# Fitting a nanobody to an AbiEi antitoxin domain

How can a binder cover an oily patch that has charged side chains all around it? The site considered here, on the AbiEi antitoxin C-terminal domain-containing protein of Pseudonocardia asaccharolytica, combines nonpolar helical surface with acidic and basic neighbours. Burying nonpolar surface is usually favorable, but burying a charge without a partner is costly.

Target sequence: MRVRRGLYRLRHFPTSEHEHVVAAWLPLRDTHAVVSHESALELHGLSDVIPAAVHLSIPRAQRGQRARPGVRLHTLERPPGPSEVQTVYGLPTTTPARSILDSLQAGAQPEQVELATQQALQRGLITPRRLRVAAEQRSDRVRRFVEQILSGAEI

Starting nanobody: EVQLVESGGGLVQAGGFLRLSCELRGSTFGSGIYAWFRQAPGKEREFVAGMGSEKFYAEFVKGRFTISRDNAKSTVYLQMSSLKPEDTAIYFCARFSFTKTSPPGDLVEYWGRGTQVTVSS

In silico complex, binder last:
Amino acid sequence: MRVRRGLYRLRHFPTSEHEHVVAAWLPLRDTHAVVSHESALELHGLSDVIPAAVHLSIPRAQRGQRARPGVRLHTLERPPGPSEVQTVYGLPTTTPARSILDSLQAGAQPEQVELATQQALQRGLITPRRLRVAAEQRSDRVRRFVEQILSGAEI
Amino acid sequence: EVQLVESGGGLVQAGGFLRLSCELRGSTFGSGIYAWFRQAPGKEREFVAGMGSEKFYAEFVKGRFTISRDNAKSTVYLQMSSLKPEDTAIYFCARFSFTKTSPPGDLVEYWGRGTQVTVSS
């Protein structure tokens, strides 16, 4: 996907904002793939990063599934439950809170995760309480990061 | 009235070829993804091939089908080769449109009526 060269990529041909995510998701639709991690942050309009790959989460039963180049598949220990998936641009996508925590746990750049969290709070997409509760099932590192962000944003 | 009109289906022997066409009528052939889906009797509709800025295919295609487009004719094609009996299905053309206000679960802006492909052994 990184080769989105505007000059080379049909510079006179209009494209949709999130076409690349749909293109990655469609071939994996029947695996019950969900847009997640940094790609879910992108769809929610959170953080400044445009991911180099499209991140999709699939059930563990599908972990032998191959993805084409430019797609990163995740098989999560705790798959997203029904309350953690919503529709964004017609795509099944993890909620803002889940997307933030998944990205942080998977090693996303901490500054971008912090920005995403601040943006989500400012837009009312999450609350401090909801994020803390969601983080309770995560590692100590993730829980401490969430508390650090929330204490700084408590104004 | 905007319509997607499929043609080119028919009866063909295994190993044969078909070229499906999907013409957009009543609107400008614009941006977005155009895709082919298929539905065999008693099965759910499944993705076959799609095209936006790039082409992409379902795993089962394995290089046998090629999607292409002709903007001057407002037409998307599916070139099918090495056809197998399991390719027997109604093939549907679809156009996807992406907006921030799209209804939940409704990615497809327009569906065609479908064209029957039957592959005999």

Residues are numbered sequentially along each chain, not by an antibody scheme. Every structure and every effect on binding described here is computed, with none measured in the laboratory.

At the start, the binder's Ile33, Phe47, Phe56, Phe96 and Phe98 cover a stretch of target running from Ser16 through Glu19, Val22, Ala23 and Leu26 to Pro27. Each variant is made from the best design so far and compared with it. Mutations always refer to the binder.

## The CDR3 loop

Problem: Pro104 in CDR3 has no steady contact with the target. What does P104Q do?

Solution: The modelled interaction gets stronger, and P104Q is carried forward. Gln104 makes no steady contact either, but the binder shifts, and its Pro103 now packs against the target's Tyr89 and forms a backbone hydrogen bond with it. Removing a proline may free the loop to settle there.

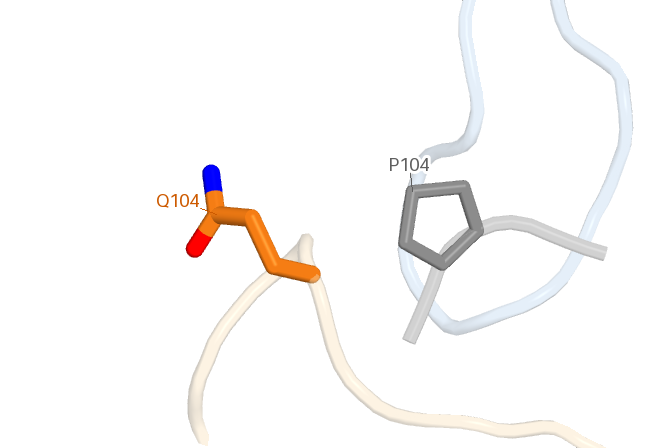
Overlay at P104Q, with no target residue near enough to draw; close-ups show the old side chain in gray, the new one in orange and target residues in blue. Here and below, any dashes link polar atoms that lie close in one sampled model; the text follows the consensus of the predictions, so the two can differ.

Problem: Thr101 and Asp106 also lack steady target contacts. How does T101V+D106S fare?

Solution: Predicted affinity falls sharply, and no reliable pose emerges. The contacts do not explain this. Either polar side chain might help shape the loop, but their effects cannot be separated.

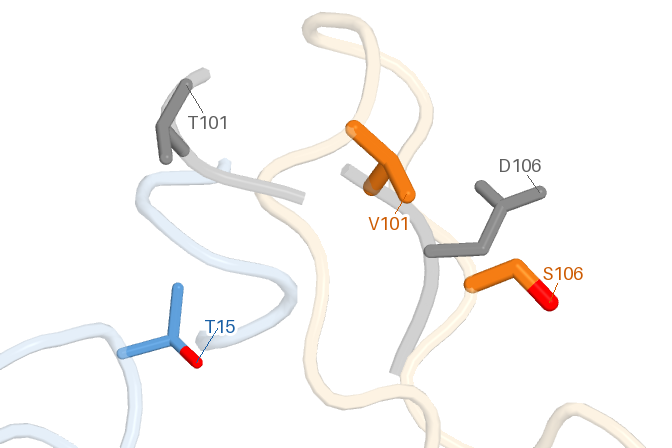
Overlay at T101V+D106S, with the target's Thr15.

## The CDR loops along the target helix

Problem: In CDR2, Ser53 hydrogen-bonds to the target's Glu19 through both backbone and side chain, while Tyr57 grazes Pro27 and Arg68. What follows from S53A+Y57R?

Solution: Predicted affinity holds steady, and the variant is set aside. Ala53 keeps the backbone bond, and Arg57 brushes Pro27. The serine hydroxyl appears dispensable, perhaps because water serves an exposed glutamate about as well.

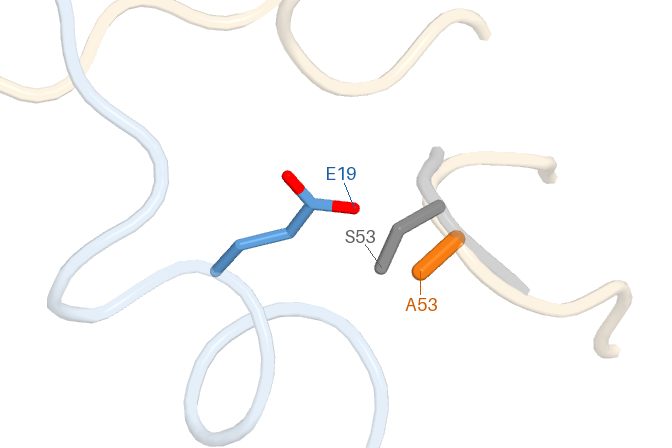
S53A beside the target's Glu19.

Problem: Gly32 in CDR1 lightly touches the target's Glu19. Phe56 in CDR2 packs against Ala23, Leu26 and Pro27, and Leu107 in CDR3 against Val22 and Gly90. What is the effect of G32D+F56M+L107D?

Solution: The modelled interaction gets much weaker, with no dependable placement of the binder. Asp32 could repel Glu19, methionine lacks the flat ring of phenylalanine, and Asp107 brings charge to a nonpolar contact. Any of these could be responsible.

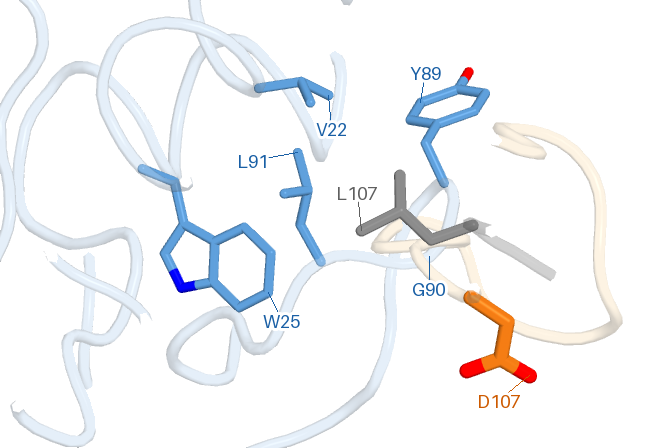
Overlay at L107D, with the target's Val22, Trp25, Tyr89, Gly90 and Leu91.

## The Tyr89 loop and the Glu19 edge

Problem: The binder's Pro103 packs on the target's Tyr89 and shares a backbone hydrogen bond with it, while Asp106 has no steady partner. What happens with P103R+D106L?

Solution: There is a large fall in predicted affinity, and the pose becomes uncertain. A long, flexible arginine may disturb the fit that proline makes with the tyrosine. However, this variant also removes Asp106, as T101V+D106S does.

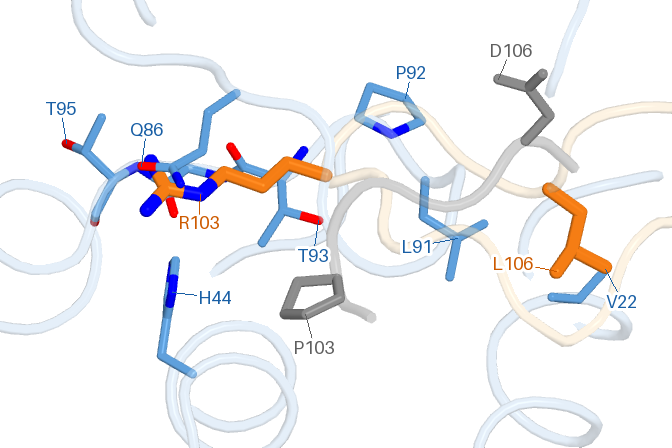
Overlay at P103R+D106L, with target residues including Val22, Gln86 and Leu91.

Problem: The binder's Gly32 only skims the target's Glu19. What does G32H change?

Solution: The modelled interaction stays about as strong, and the mutation is not kept. His32 finds no steady partner, and the binder's Ile33 loses its packing on Ala23. There seems to be room for a larger side chain here, but little for it to grip.

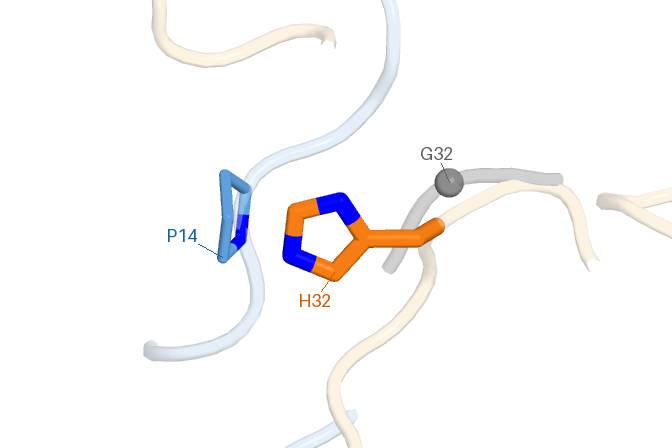
Overlay at G32H, with the target's Pro14.

Problem: Gly52 in CDR2 makes slight contact with the target's Glu19, and Pro103 rests on Tyr89. Where does G52D+P103K lead?

Solution: Predicted affinity falls steeply, and the binder has no convincing pose. Asp52 would put negative charge near Glu19, while Lys103 again replaces proline with a long, positive side chain. Both are plausible causes, and neither is isolated.

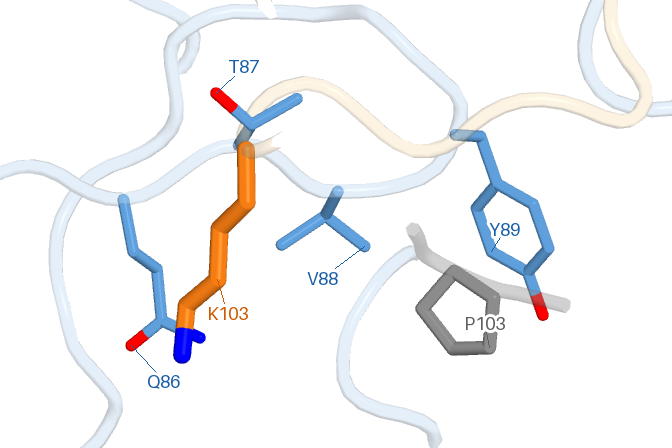
Overlay at P103K, with the target's Gln86, Thr87, Val88 and Tyr89.

## The rim of the interface

Problem: In the best design so far, neither Ser31 in CDR1 nor Val108 in CDR3 touches the target steadily. What comes of S31N+V108I?

Solution: Predicted affinity rises, and both mutations are carried forward. Neither new residue makes a steady contact, but the pose shifts. The binder's Ile33 gains packing on Leu26, and its framework Glu46 is no longer close to the like-charged Asp30. Framework Arg45 forms a salt bridge with Asp30, though it also nears the target's Arg29. The benefit is probably indirect and cannot be assigned to either mutation.

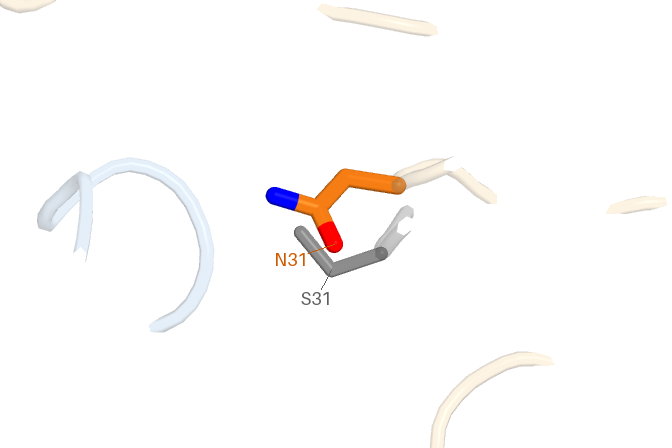
S31N, with no target residue near enough to draw.

Problem: The binder's Gly52 still just touches the target's Glu19. How does G52E alone behave?

Solution: The modelled interaction gets weaker, so glycine stays. Glu52 packs on Ala23 and the binder's Asp106 gains contact with Tyr89, but the Ser53 backbone bond to Glu19 and the Arg45 salt bridge to Asp30 disappear. Added bulk and negative charge beside Glu19 probably displace CDR2, which would also fit the result with G52D+P103K.

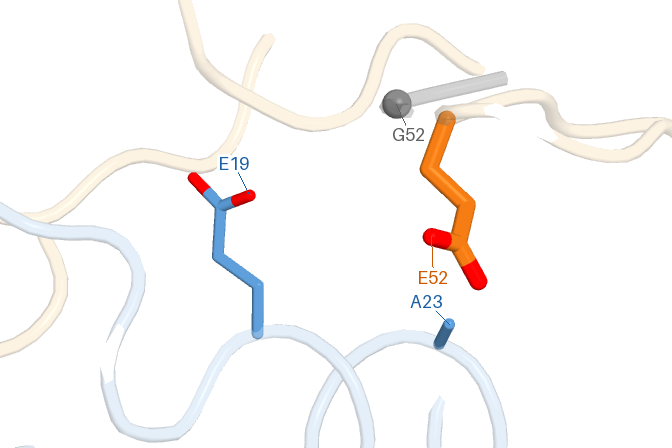
G52E beside the target's Glu19 and Ala23.

Problem: Gly32 now has no steady contact, and Gly105 in CDR3 makes a backbone hydrogen bond with the target's Gly90. What does G32A+G105R do?

Solution: Predicted affinity is essentially unchanged, and the pair is not adopted. Ala32 has no steady partner, while Arg105 trades the backbone bond for a salt bridge with the target's Glu17. The exchange may be roughly even, since exposed salt bridges often add little.

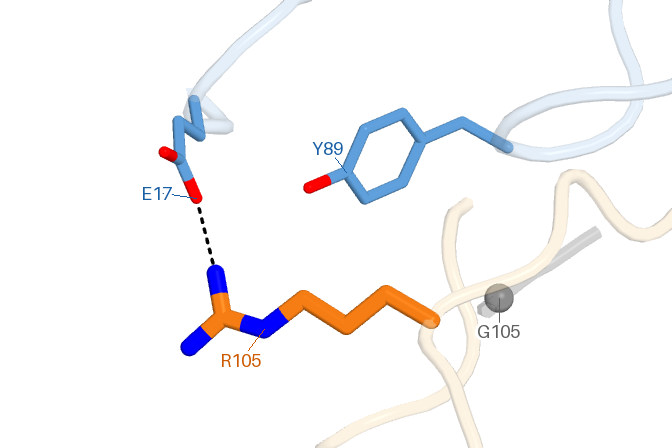
G105R with the target's Glu17 and Tyr89.

Problem: Glu59 in CDR2, which forms a salt bridge with the target's Arg66 in the starting design, now only brushes it. What is the result of E59N?

Solution: The modelled interaction is neither stronger nor weaker, and Glu59 remains. Asn59 lightly touches Gln65 and Arg66. The binder's Arg45 loses both its bridge to Asp30 and its closeness to Arg29, changes that may offset each other.

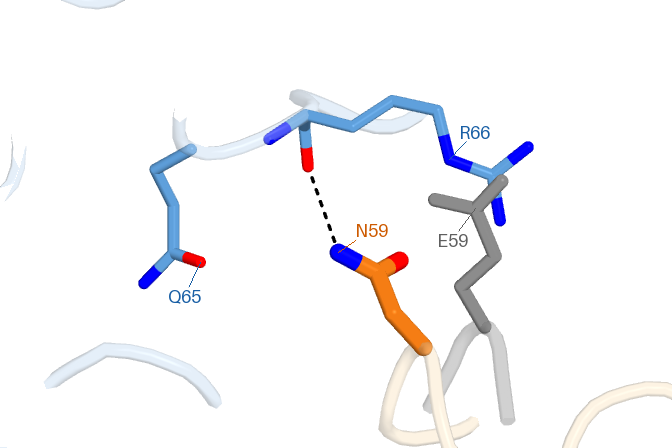
E59N near the target's Gln65 and Arg66.

## The helix face

Problem: Ile33 in CDR1 packs against the target's Glu19, Val22, Ala23 and Leu26. Ser53 hydrogen-bonds to Glu19, and Phe98 in CDR3 lies against Thr15, Val22 and Tyr89. How does I33E+S53Q+F98Y compare?

Solution: Predicted affinity falls a long way, and no trustworthy pose is found. Glu33 is a natural suspect, since it would bury a negative charge on nonpolar surface beside Glu19. The longer Gln53 or the added hydroxyl of Tyr98 could also contribute.

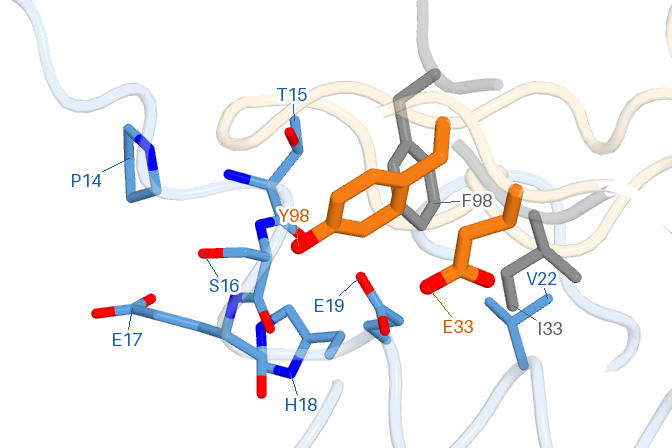
Overlay at I33E+F98Y, with target residues including Thr15, His18, Glu19 and Val22.

## CDR3 at Tyr89 and Gly90

Problem: The binder's Thr99 has no steady contact, Ser102 grazes the target's Tyr89, and Gly105 bonds through its backbone to Gly90. What happens with T99P+S102G+G105R?

Solution: The modelled interaction gets stronger, and all three mutations are carried forward. Pro99 lightly touches Thr15, and Gly102 has no steady contact. Arg105 packs on Tyr89 and hydrogen-bonds to it, while the binder's Asp106 now packs on Tyr89 and Gly90 and bonds to the Gly90 backbone. Meanwhile, Ser53 loses its backbone bond to Glu19, Phe56 its packing on Leu26, and Leu107 its packing on Gly90.

Since G105R brings no gain alongside G32A, context seems to matter. A rigid proline and a flexible glycine may reshape the loop so that Arg105 and Asp106 fit against Tyr89.

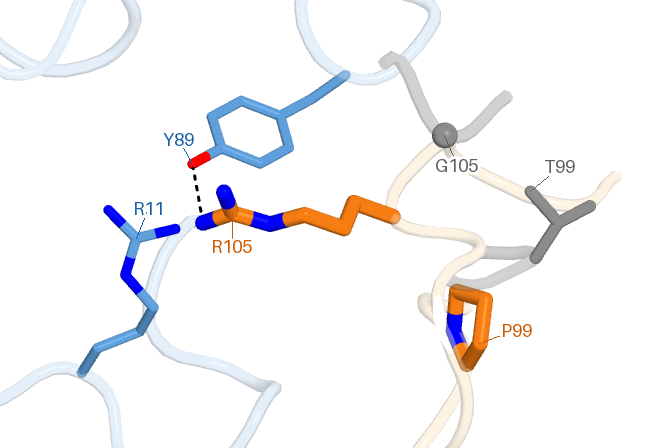
T99P+G105R with the target's Arg11 and Tyr89.

Problem: The binder's Arg105 and Asp106 both pack on the target's Tyr89, and they hydrogen-bond to Tyr89 and Gly90 respectively. What does R105S+D106L do?

Solution: Predicted affinity falls markedly. Ser105 barely reaches Tyr89 and Gly90, Leu106 only skims Gly90, and the hydrogen bonds are gone. Serine is probably too short to lie along the ring, and a leucine side chain cannot hydrogen-bond, though the share of each is unknown.

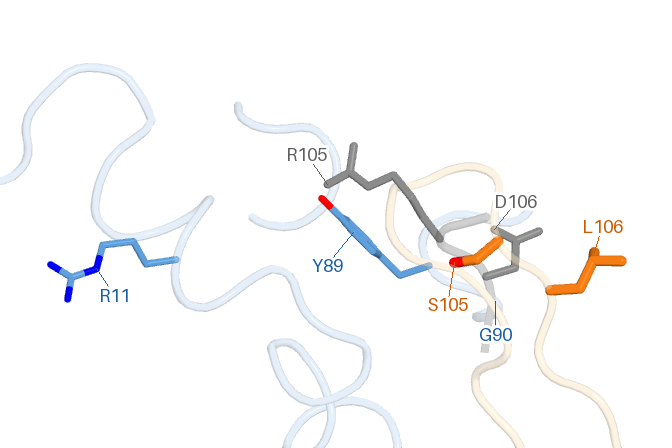
R105S+D106L with the target's Arg11, Tyr89 and Gly90.

## The Arg66 edge

Problem: The binder's Glu59 now packs against the target's Arg66. What follows from reversing its charge with E59R?

Solution: Predicted affinity stays level, and the mutation is not kept. Arg59 also packs against Arg66, and the binder's Phe56 regains contact with Leu26. With acidic, neutral and basic residues faring alike, charge seems to matter little at this position.

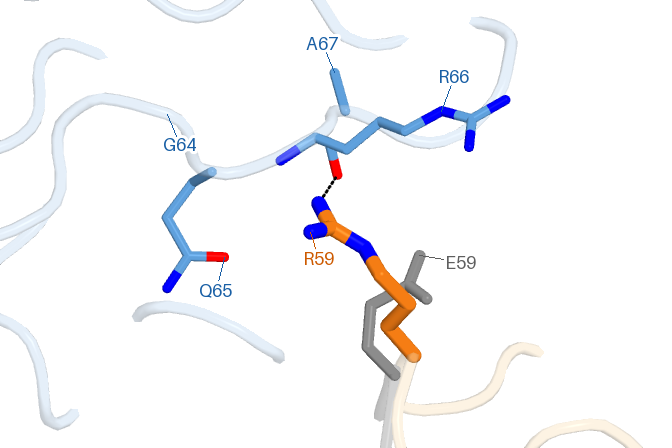
E59R beside the target's Gly64, Gln65, Arg66 and Ala67.

## What the target wants from a binder

The best design overall carries S31N+T99P+S102G+P104Q+G105R+V108I. Its modelled interaction is much stronger than that of the starting nanobody, and its interface is predicted with confidence.

Final sequence: EVQLVESGGGLVQAGGFLRLSCELRGSTFGNGIYAWFRQAPGKEREFVAGMGSEKFYAEFVKGRFTISRDNAKSTVYLQMSSLKPEDTAIYFCARFSFPKTGPQRDLIEYWGRGTQVTVSS

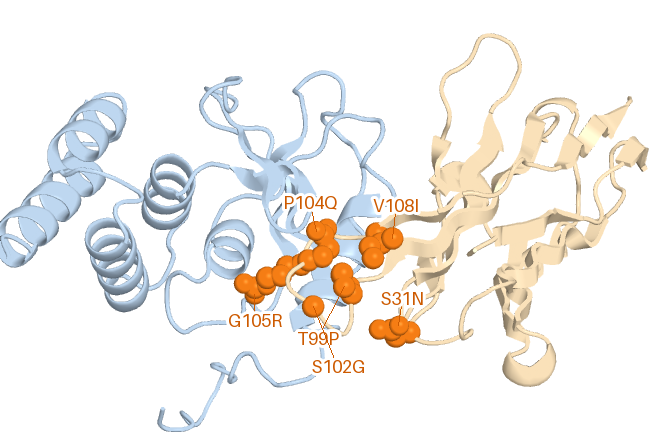
The final complex, with the target in pale blue, the binder in pale orange and side chains that differ from the start as orange spheres.

The predictions favor a nonpolar cover for the target's Val22, Ala23, Leu26 and Pro27. The binder supplies it with aliphatic Ile33 and Leu107 and aromatic Phe47, Phe56, Phe96 and Phe98, although none of these is tested alone.

They also favor a CDR3 that fits against the target's Tyr89 and Gly90, with a long hydrogen-bonding Arg105, an acidic Asp106 and a backbone bond from Leu107. Mutations at positions with little or no direct contact feature in every gain, so loop shape probably matters too. At the rim, the binder's Arg45 and Glu109 pair with the target's Asp30 and Arg29, while positions 32 and 59 tolerate several side chains.

The predictions argue against an acid at binder position 52, near the target's Glu19. Evidence from combined mutations also cautions against acids at positions 33 and 107, long positive side chains at 103, and replacing Asp106.